Engineer: This site on a TIGR01244 family phosphatase from Reinekea mixes greasy side chains with charges of both signs, across helices and loops. A binder has to cover the hydrophobic parts without stranding polar groups away from water.

The target sequence is: MSWTQIADNYFVSPQITLADVEEASRQGFDTIICNRPDAEDPGQPTFEEISAAATRAGMACIHIPMVNINISSAQVEALKPIVAEDKKVLAYCRSGRRSAVLFEATTQG

The starting nanobody is: EVQLVESGGGVVQPGGSLRLSCVASRISVSSNNMAWYRQTPGNQRDWLATILSDGETGYADSVKGRFTVSRDNAKNTVYLQMNSLRPEDTALYYCRDLTRRYWGQGTLVTVSS

Predicted complex (target, then binder):
């Protein structure tokens, strides 16, 4: 697993698998955030597939897609309430870098 | 310990330009993700731009097309080129090392007629 902790309750990852969703549940994660648009790579699990697995595992799953690290106000506003709740989050994209930048753009550090 | 020192702030008329510098010590700007933020009194710091260790850049909507982040690895310095400045760009500007969560001290930019 390549899950990198970037804050007390915030982790970033490269693309996760359906098995990773189950493992996140076992590790006490509350929320999965997908920062990856669908269809970036062949064989990429869709947001719907990941979301269905997260729901079955008792976690919330939220799509805040980012095509690059230009961050819109809408993306920040979508993440703010999740960070404010201080829930345990696993956010992912292709490599985790977009997920990390969005977190930093939304928080004061 | 890591230090980040911002400079280049000042007073400028609307439509003007400034270039901010952030000189780093004890870290390499080429090996770290570096960012610029700004803050107005009584508000949270707002993210403006990031330059990743591999050189990829990204911007907030409010500054995209007007601000450019860059770096000079030999001088261990990150820059923020600010063009077409507006009064709402008046703020204290901070440089940050995102990998190790260090902040600079800030440099003041005032845009006024």
């Amino acid at each position: 697993m390549s899950w990198t902790q970037i804050a007390d309750n915030y982790f970033v990852s490269p693309q996760i698998t359906l098995a990773d969703v189950e493992e996140a549940s076992r590790q006490g994660f509350d929320t999965i955030i997908c920062n990856r648009p669908d269809a970036e790579d062949p064989g990429q699990p869709t947001f719907e597939e990941i979301s269905a697995a997260a729901t079955r595992a008792g976690m919330a799953c939220i799509h805040i897609p980012m095509v690059n690290i230009n961050i819109s106000s809408a993306q920040v506003e979508a993440l703010k309430p999740i960070v404010a709740e201080d829930k345990k989050v696993l956010a992912y994209c292709r490599s985790g870098r977009r997920s990390a930048v969005l977190f930093e753009a939304t928080t004061q550090g | 310990e890591v230090q980040l020192v911002e400079s280049g702030g000042g007073v400028v008329q609307p439509g003007g330009s400034l270039r901010l510098s952030c000189v780093a010590s004890r870290i390499s700007v080429s090996s770290n993700n570096m960012a610029w933020y700004r803050q107005t009194p009584g508000n949270q710091r707002d993210w403006l731009a990031t330059i990743l260790s591999d050189g990829e850049t990204g911007y907030a909507d409010s500054v995209k097309g007007r601000f450019t982040v860059s770096r000079d690895n030999a001088k261990n310095t990150v820059y923020l080129q600010m063009n077409s400045l507006r009064p709402e760009d008046t703020a204290l500007y901070y440089c940050r090392d995102l990998t190790r969560r260090y902040w600079g001290q800030g440099t003041l930019v005032t845009v006024s007629s």

How do they meet?

Analyst: Every structure and binding effect here is computed rather than measured, and numbering is sequential along each chain. The binder's framework Trp47 lies against target Ile71, Val101 and Ala105. In CDR2, Leu52 covers target Ile69, Asp54 forms a salt bridge with target Arg97, and the Tyr59 backbone hydrogen-bonds to target Asn70 and Ile71. In CDR3, Arg96 and Leu98 meet target Glu104.

Engineer: Would R101G, in CDR3, bind more weakly than the starting design, or more strongly?

Analyst: Far more weakly, by prediction. Binder Arg101 hydrogen-bonds to the backbone of target Ile6. Glycine cannot make that side-chain bond and may loosen the loop, but this design has no reliable pose, so the cause is uncertain.

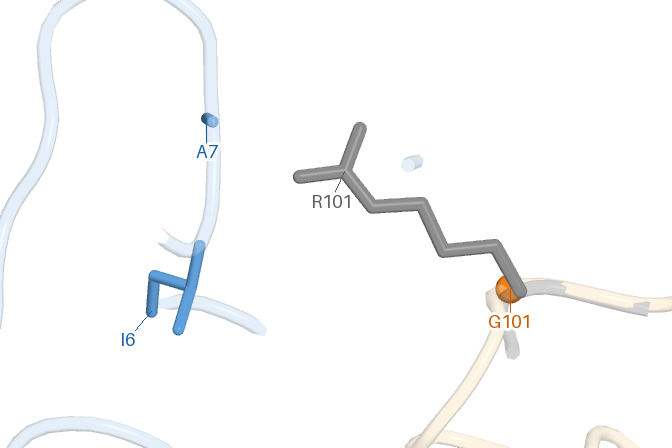
R101G laid onto the earlier pose near target Ile6 and Ala7, with the old side chain gray, the new residue orange and target residues blue. Each close-up shows one of several predicted models, with close polar atoms joined by dashes; the description keeps to bonds found in a majority of the models.

Engineer: True or false: R100N/R101G binds less tightly than the start.

Analyst: True, with a large predicted loss. Binder Arg100 has no steady target contact, and the Arg101 side chain is removed again. No dependable pose emerges, so the start remains the current lead.

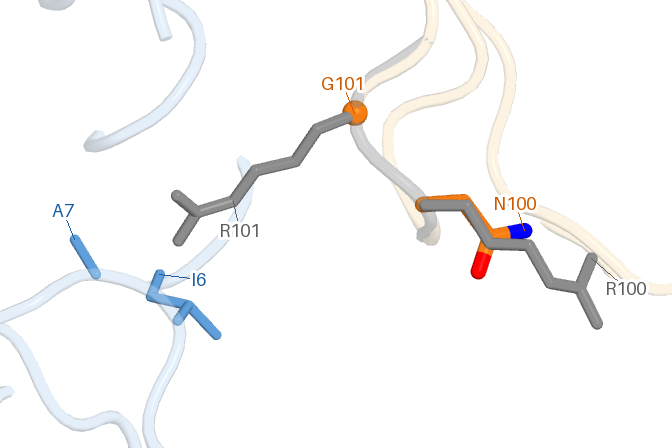
R100N/R101G laid onto the earlier pose near target Ile6 and Ala7.

Engineer: Is L98V, also in CDR3, predicted to strengthen or weaken binding?

Analyst: Predicted to strengthen it, so this becomes the current lead. Both leucine and valine rest against target Glu104. The shorter, beta-branched valine may fit more neatly or steady the loop, though the contacts alone don't explain the gain.

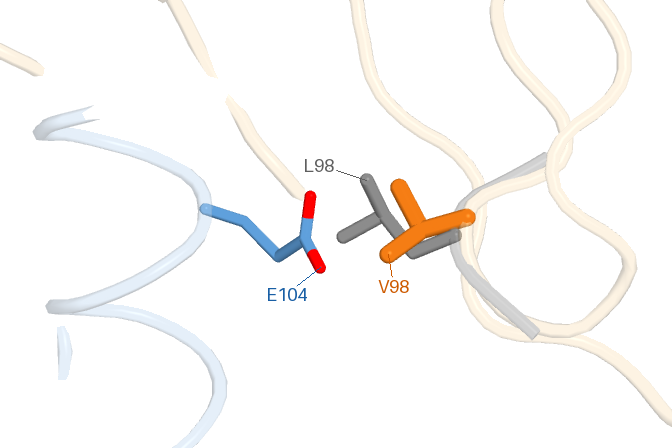
L98V beside target Glu104.

Engineer: Would adding L52I/G58A in CDR2 make binding weaker or stronger?

Analyst: Much weaker, the prediction says. Binder Leu52 covers target Ile69, while Gly58 only grazes target Ile69 and Asn70. Altered branching or an added methyl could disturb that fit, but the design cannot be placed confidently, and neither swap can be blamed alone.

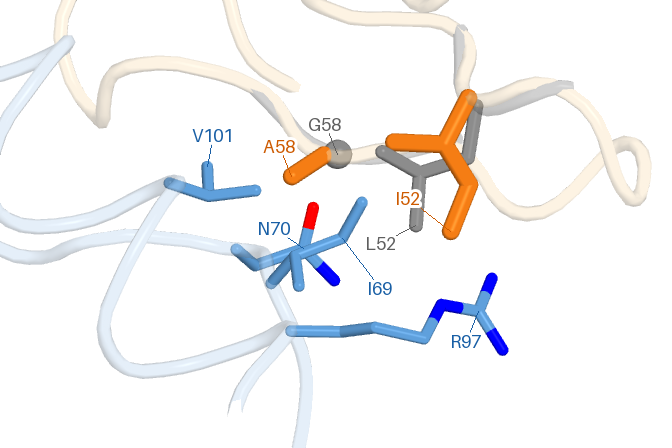
L52I/G58A laid onto the earlier pose near target Ile69, Asn70, Arg97 and Val101.

Engineer: True or false: N33D, in CDR1, binds less tightly than the current lead.

Analyst: False; it is predicted to bind more tightly. Binder Asn33 has no lasting contact with the target, whereas aspartate forms a salt bridge with target Arg97. Adding a complementary charge at almost the same size probably explains the gain. The current lead now carries N33D/L98V.

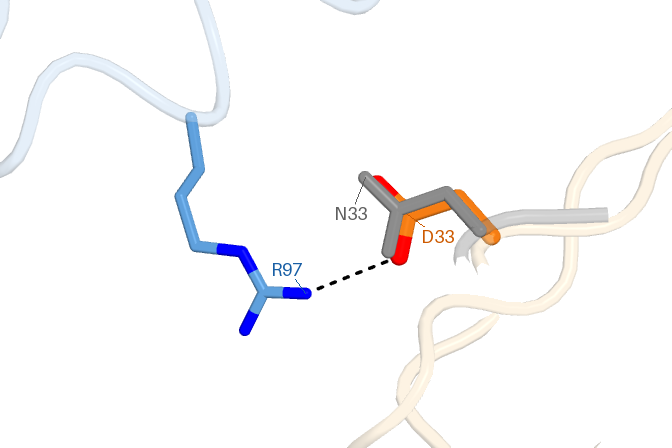
N33D beside target Arg97.

Engineer: Is L52E expected to strengthen or weaken binding?

Analyst: Expected to weaken it greatly. In the current lead, binder Leu52 touches both target Ile69 and Arg97. The glutamate design has no trustworthy pose. A carboxylate might suit the arginine, but it is plausibly a poor substitute for leucine's fit against isoleucine.

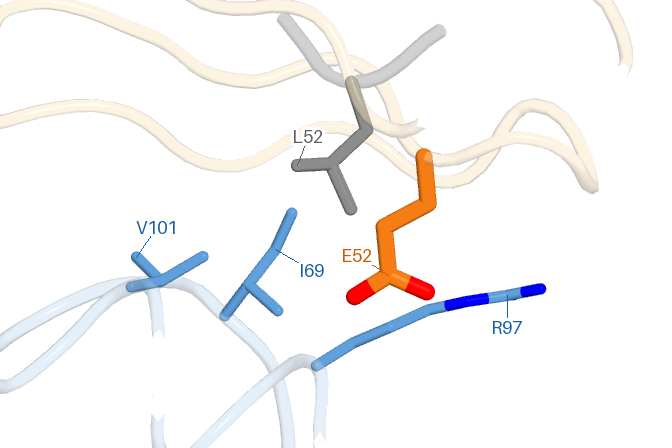
L52E with target Ile69, Arg97 and Val101.

Engineer: Would Y59E, in CDR2, bind more weakly or more strongly?

Analyst: More weakly, as modelled. The backbone bonds to target Asn70 and Ile71 survive. Binder Thr50 gains contact with target Ile69, but binder Arg45 leaves target Gln108 and binder Lys64 leaves target Asn70. The side chain may therefore influence how the surrounding interface sits.

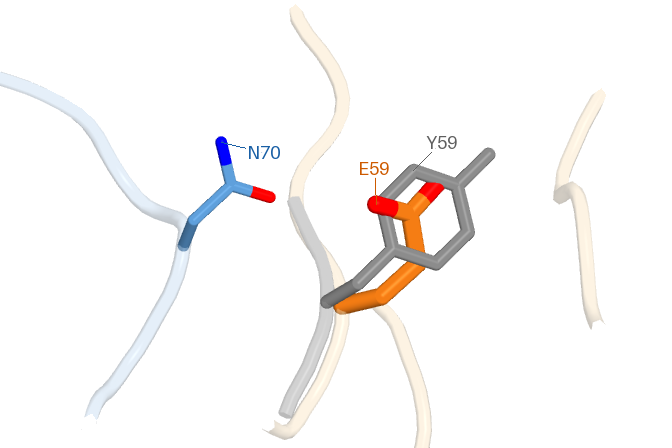
Y59E beside target Asn70.

Engineer: True or false: D54S/Y59K loosens binding.

Analyst: False; predicted binding is roughly equal. Serine gives up the salt bridge to target Arg97, while lysine keeps position 59's backbone bonds. Binder Asp61 gains a backbone bond with target Ile71, and binder Lys64 loses target Asn70. Gains and losses may cancel, and the current lead stays.

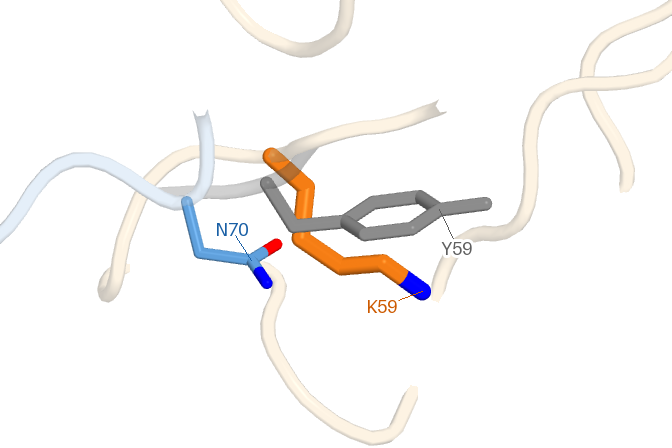
Y59K beside target Asn70.

Engineer: Does the prediction have G58I strengthening or weakening binding?

Analyst: Weakening it sharply. Binder Gly58 sits at the edge of target Ile69 and Asn70. A branched side chain could crowd that loop or strain the binder's backbone, though there is no reliable pose to confirm either.

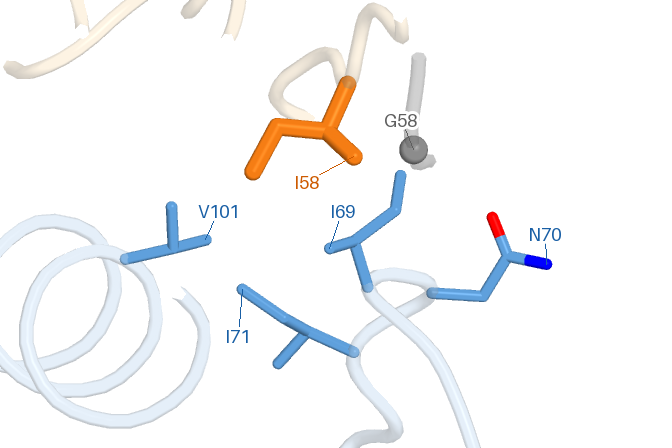
G58I with target Ile69, Asn70, Ile71 and Val101.

Engineer: Would L52Y be weaker than the current lead, or stronger?

Analyst: Far weaker, by prediction, and without a convincing pose. Tyrosine puts a broad ring and a hydroxyl where leucine meets target Ile69 and Arg97. Together, the swaps here suggest that leucine's shape matters along with its greasiness.

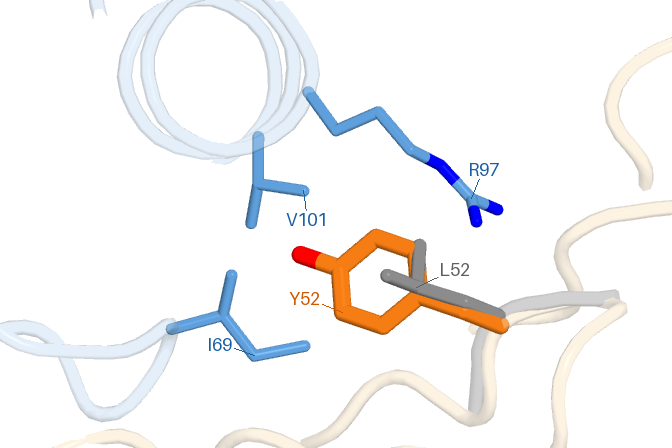
L52Y laid onto the earlier pose near target Ile69, Arg97 and Val101.

Engineer: True or false: the CDR2 pair T50M/G58F binds less tightly.

Analyst: True, as computed. Both original residues only brush the target. Methionine now reaches target Val101 and Glu104, and phenylalanine meets target Ile69, Ile71, Arg98 and Val101. New hydrogen bonds appear too, but binder Leu52 and Glu56 both lose target Ile69. The added bulk may displace packing that is worth more than it supplies.

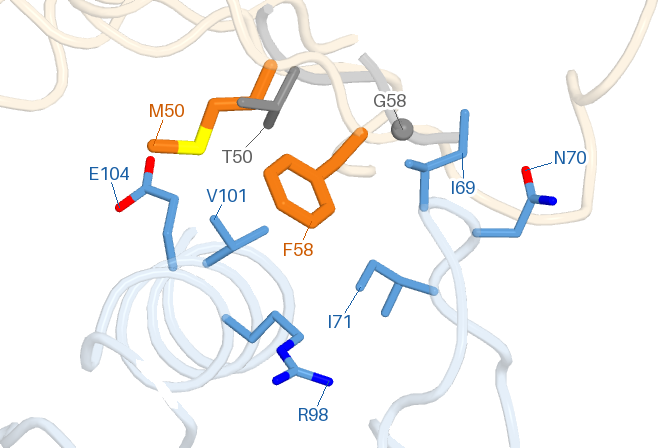
T50M/G58F with target Ile69, Ile71, Arg98, Val101 and Glu104.

Engineer: Is Y59L predicted to strengthen or weaken binding?

Analyst: Neither; predicted binding stays about the same. Leucine keeps the backbone bonds to target Asn70 and Ile71, which need no aromatic ring. Binder Asp61 gains a backbone bond to target Ile71 as binder Lys64 loses target Asn70. The swap is not kept.

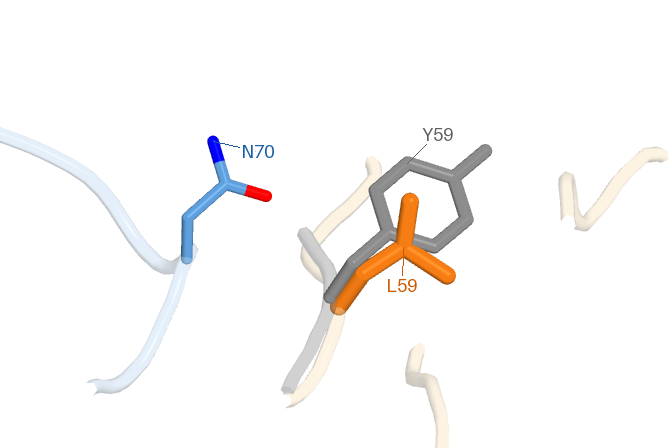
Y59L beside target Asn70.

Engineer: Would G58H bind more weakly or more strongly?

Analyst: Much more weakly, in the prediction. Histidine puts a polar ring where glycine skims target Ile69 and Asn70. Crowding is plausible, but the design has no dependable pose to show it.

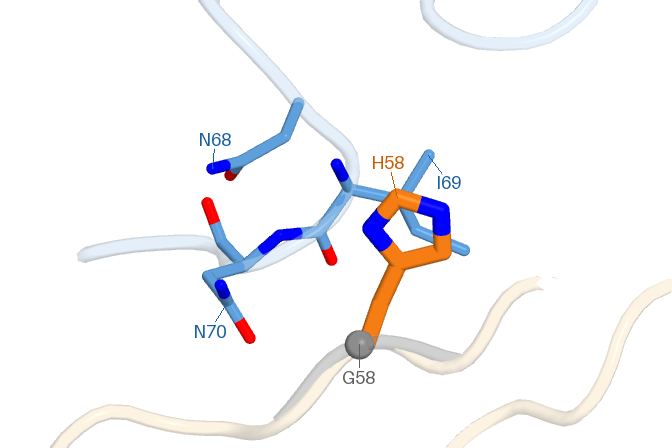
G58H laid onto the earlier pose near target Asn68, Ile69 and Asn70.

Engineer: True or false: R96F, in CDR3, binds less tightly.

Analyst: False; computed binding is about equal. In the current lead, binder Arg96 hydrogen-bonds to the backbone of target Gln108. Phenylalanine instead leans on target Gly109, whose backbone gains a bond from binder Arg101, while binder Arg45 loses target Gln108. It looks like an even trade, and arginine stays.

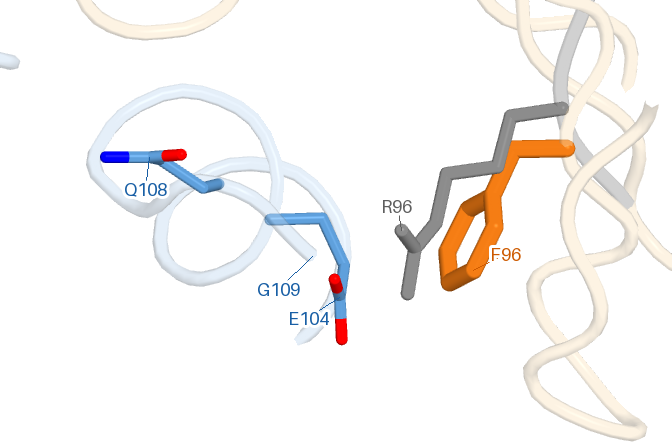
R96F with target Glu104, Gln108 and Gly109.

Engineer: Is D54P/Y59D expected to strengthen or weaken binding?

Analyst: Expected to weaken it. Proline touches target Arg97 but cannot form the salt bridge. Aspartate keeps position 59's backbone bonds, with the same surrounding shifts as Y59E. That resemblance hints that an acid is unwelcome there, although proline could also contribute.

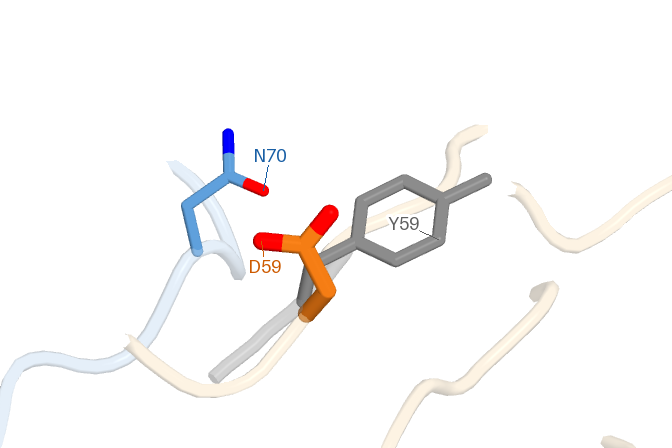
Y59D beside target Asn70.

Engineer: Would R96Y/R101I be weaker or stronger?

Analyst: Weaker, as modelled. Tyrosine trades the bond to target Gln108 for contact with Gly109, isoleucine loses the bond to target Ile6, and binder Arg45 leaves target Gln108. Unlike R96F, this design has no binder Arg101 to offer a compensating bond, which may matter, but the two swaps aren't separated.

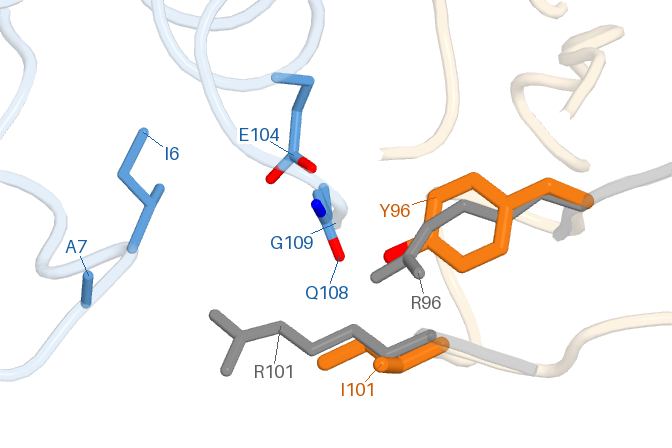
R96Y/R101I with target Ile6, Ala7, Glu104, Gln108 and Gly109.

Engineer: True or false: R101S binds less tightly than the current lead.

Analyst: False; the prediction is roughly level, and the swap is not kept. Serine loses the bond to target Ile6 and finds no steady replacement. That bond therefore seems dispensable in this background.

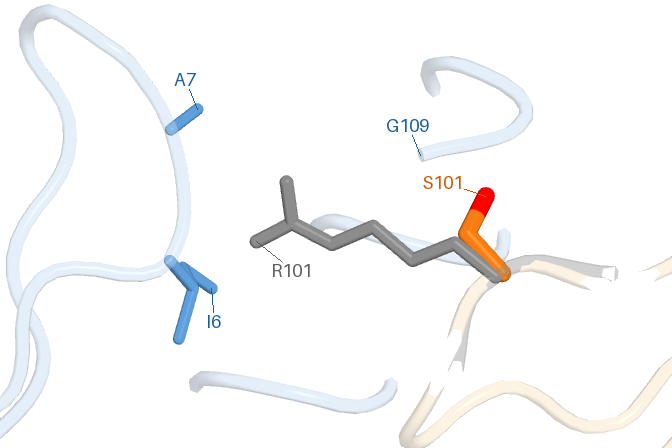
R101S with target Ile6, Ala7 and Gly109.

Engineer: Is T57I/R101G, spanning CDR2 and CDR3, predicted to strengthen or weaken binding?

Analyst: Predicted to strengthen it, and both swaps join the current lead. Isoleucine, like threonine, only grazes target Ile69 and Asn70, and glycine drops the bond to target Ile6. Elsewhere, binder Tyr37 gains contact with target Gln108 as binder Arg45 loses it, and binder Asp61 gains a backbone bond with target Ile71. The interface may settle better, but neither swap earns the credit alone. Since R101G fares so badly in the starting design, its effect appears to depend on the surrounding sequence.

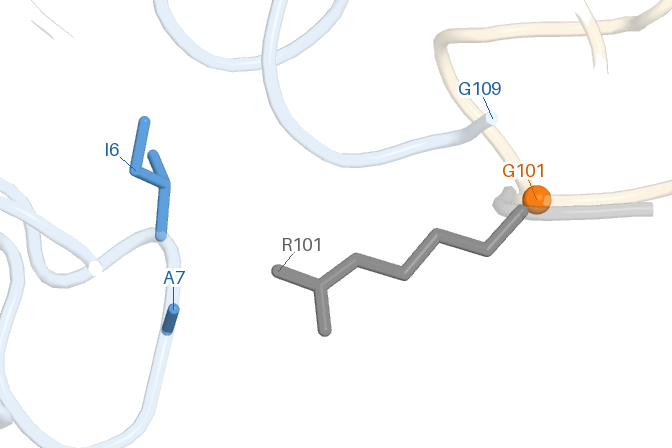
R101G with target Ile6, Ala7 and Gly109.

Engineer: On this new lead, would Y59L bind more weakly or more strongly?

Analyst: More weakly, by prediction. The backbone bonds persist, binder Ser53 gains a hydrogen bond to target Arg97, and binder Lys64 loses target Asn70. That loss also occurs when the same swap is neutral, so the contacts don't explain the difference.

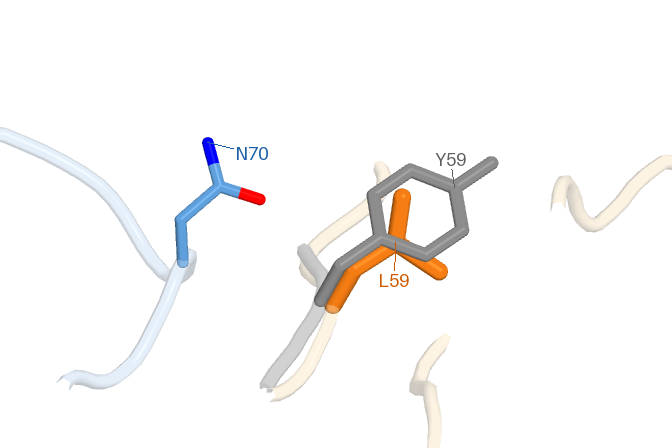
Y59L beside target Asn70.

Engineer: Which design is best overall?

Analyst: N33D/T57I/L98V/R101G, predicted to bind far better than the start, with moderate confidence in its modelled interface.

Its sequence is: EVQLVESGGGVVQPGGSLRLSCVASRISVSSNDMAWYRQTPGNQRDWLATILSDGEIGYADSVKGRFTVSRDNAKNTVYLQMNSLRPEDTALYYCRDVTRGYWGQGTLVTVSS

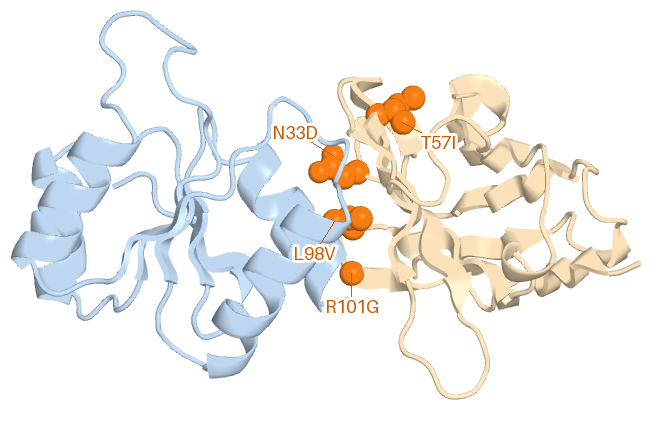
The whole final complex, with the target pale blue, the binder pale orange and side chains that differ from the start as orange spheres.

Engineer: What does this target want from a binder?

Analyst: The predictions favor acidic partners for target Arg97, supplied by binder Asp33 and Asp54, next to hydrophobic cover: binder Leu52 on target Ile69, and binder Trp47 on target Ile71 and Ala105. The backbones of binder Tyr59 and Asp61 hold the target stretch from Asn70 to Ser73, with glycine favored at binder position 58 and tyrosine the safest choice at 59. Around target Glu104 and Gln108, they favor a compact Val98 on the binder, with its Tyr37 and Arg96 supplying polar contacts.

They disfavor replacing binder Leu52, adding bulk at 58 or putting an acid at 59. Extra contacts alone do not ensure better predicted binding, and swaps at binder positions 59 and 101 need judging in the sequence that will carry them.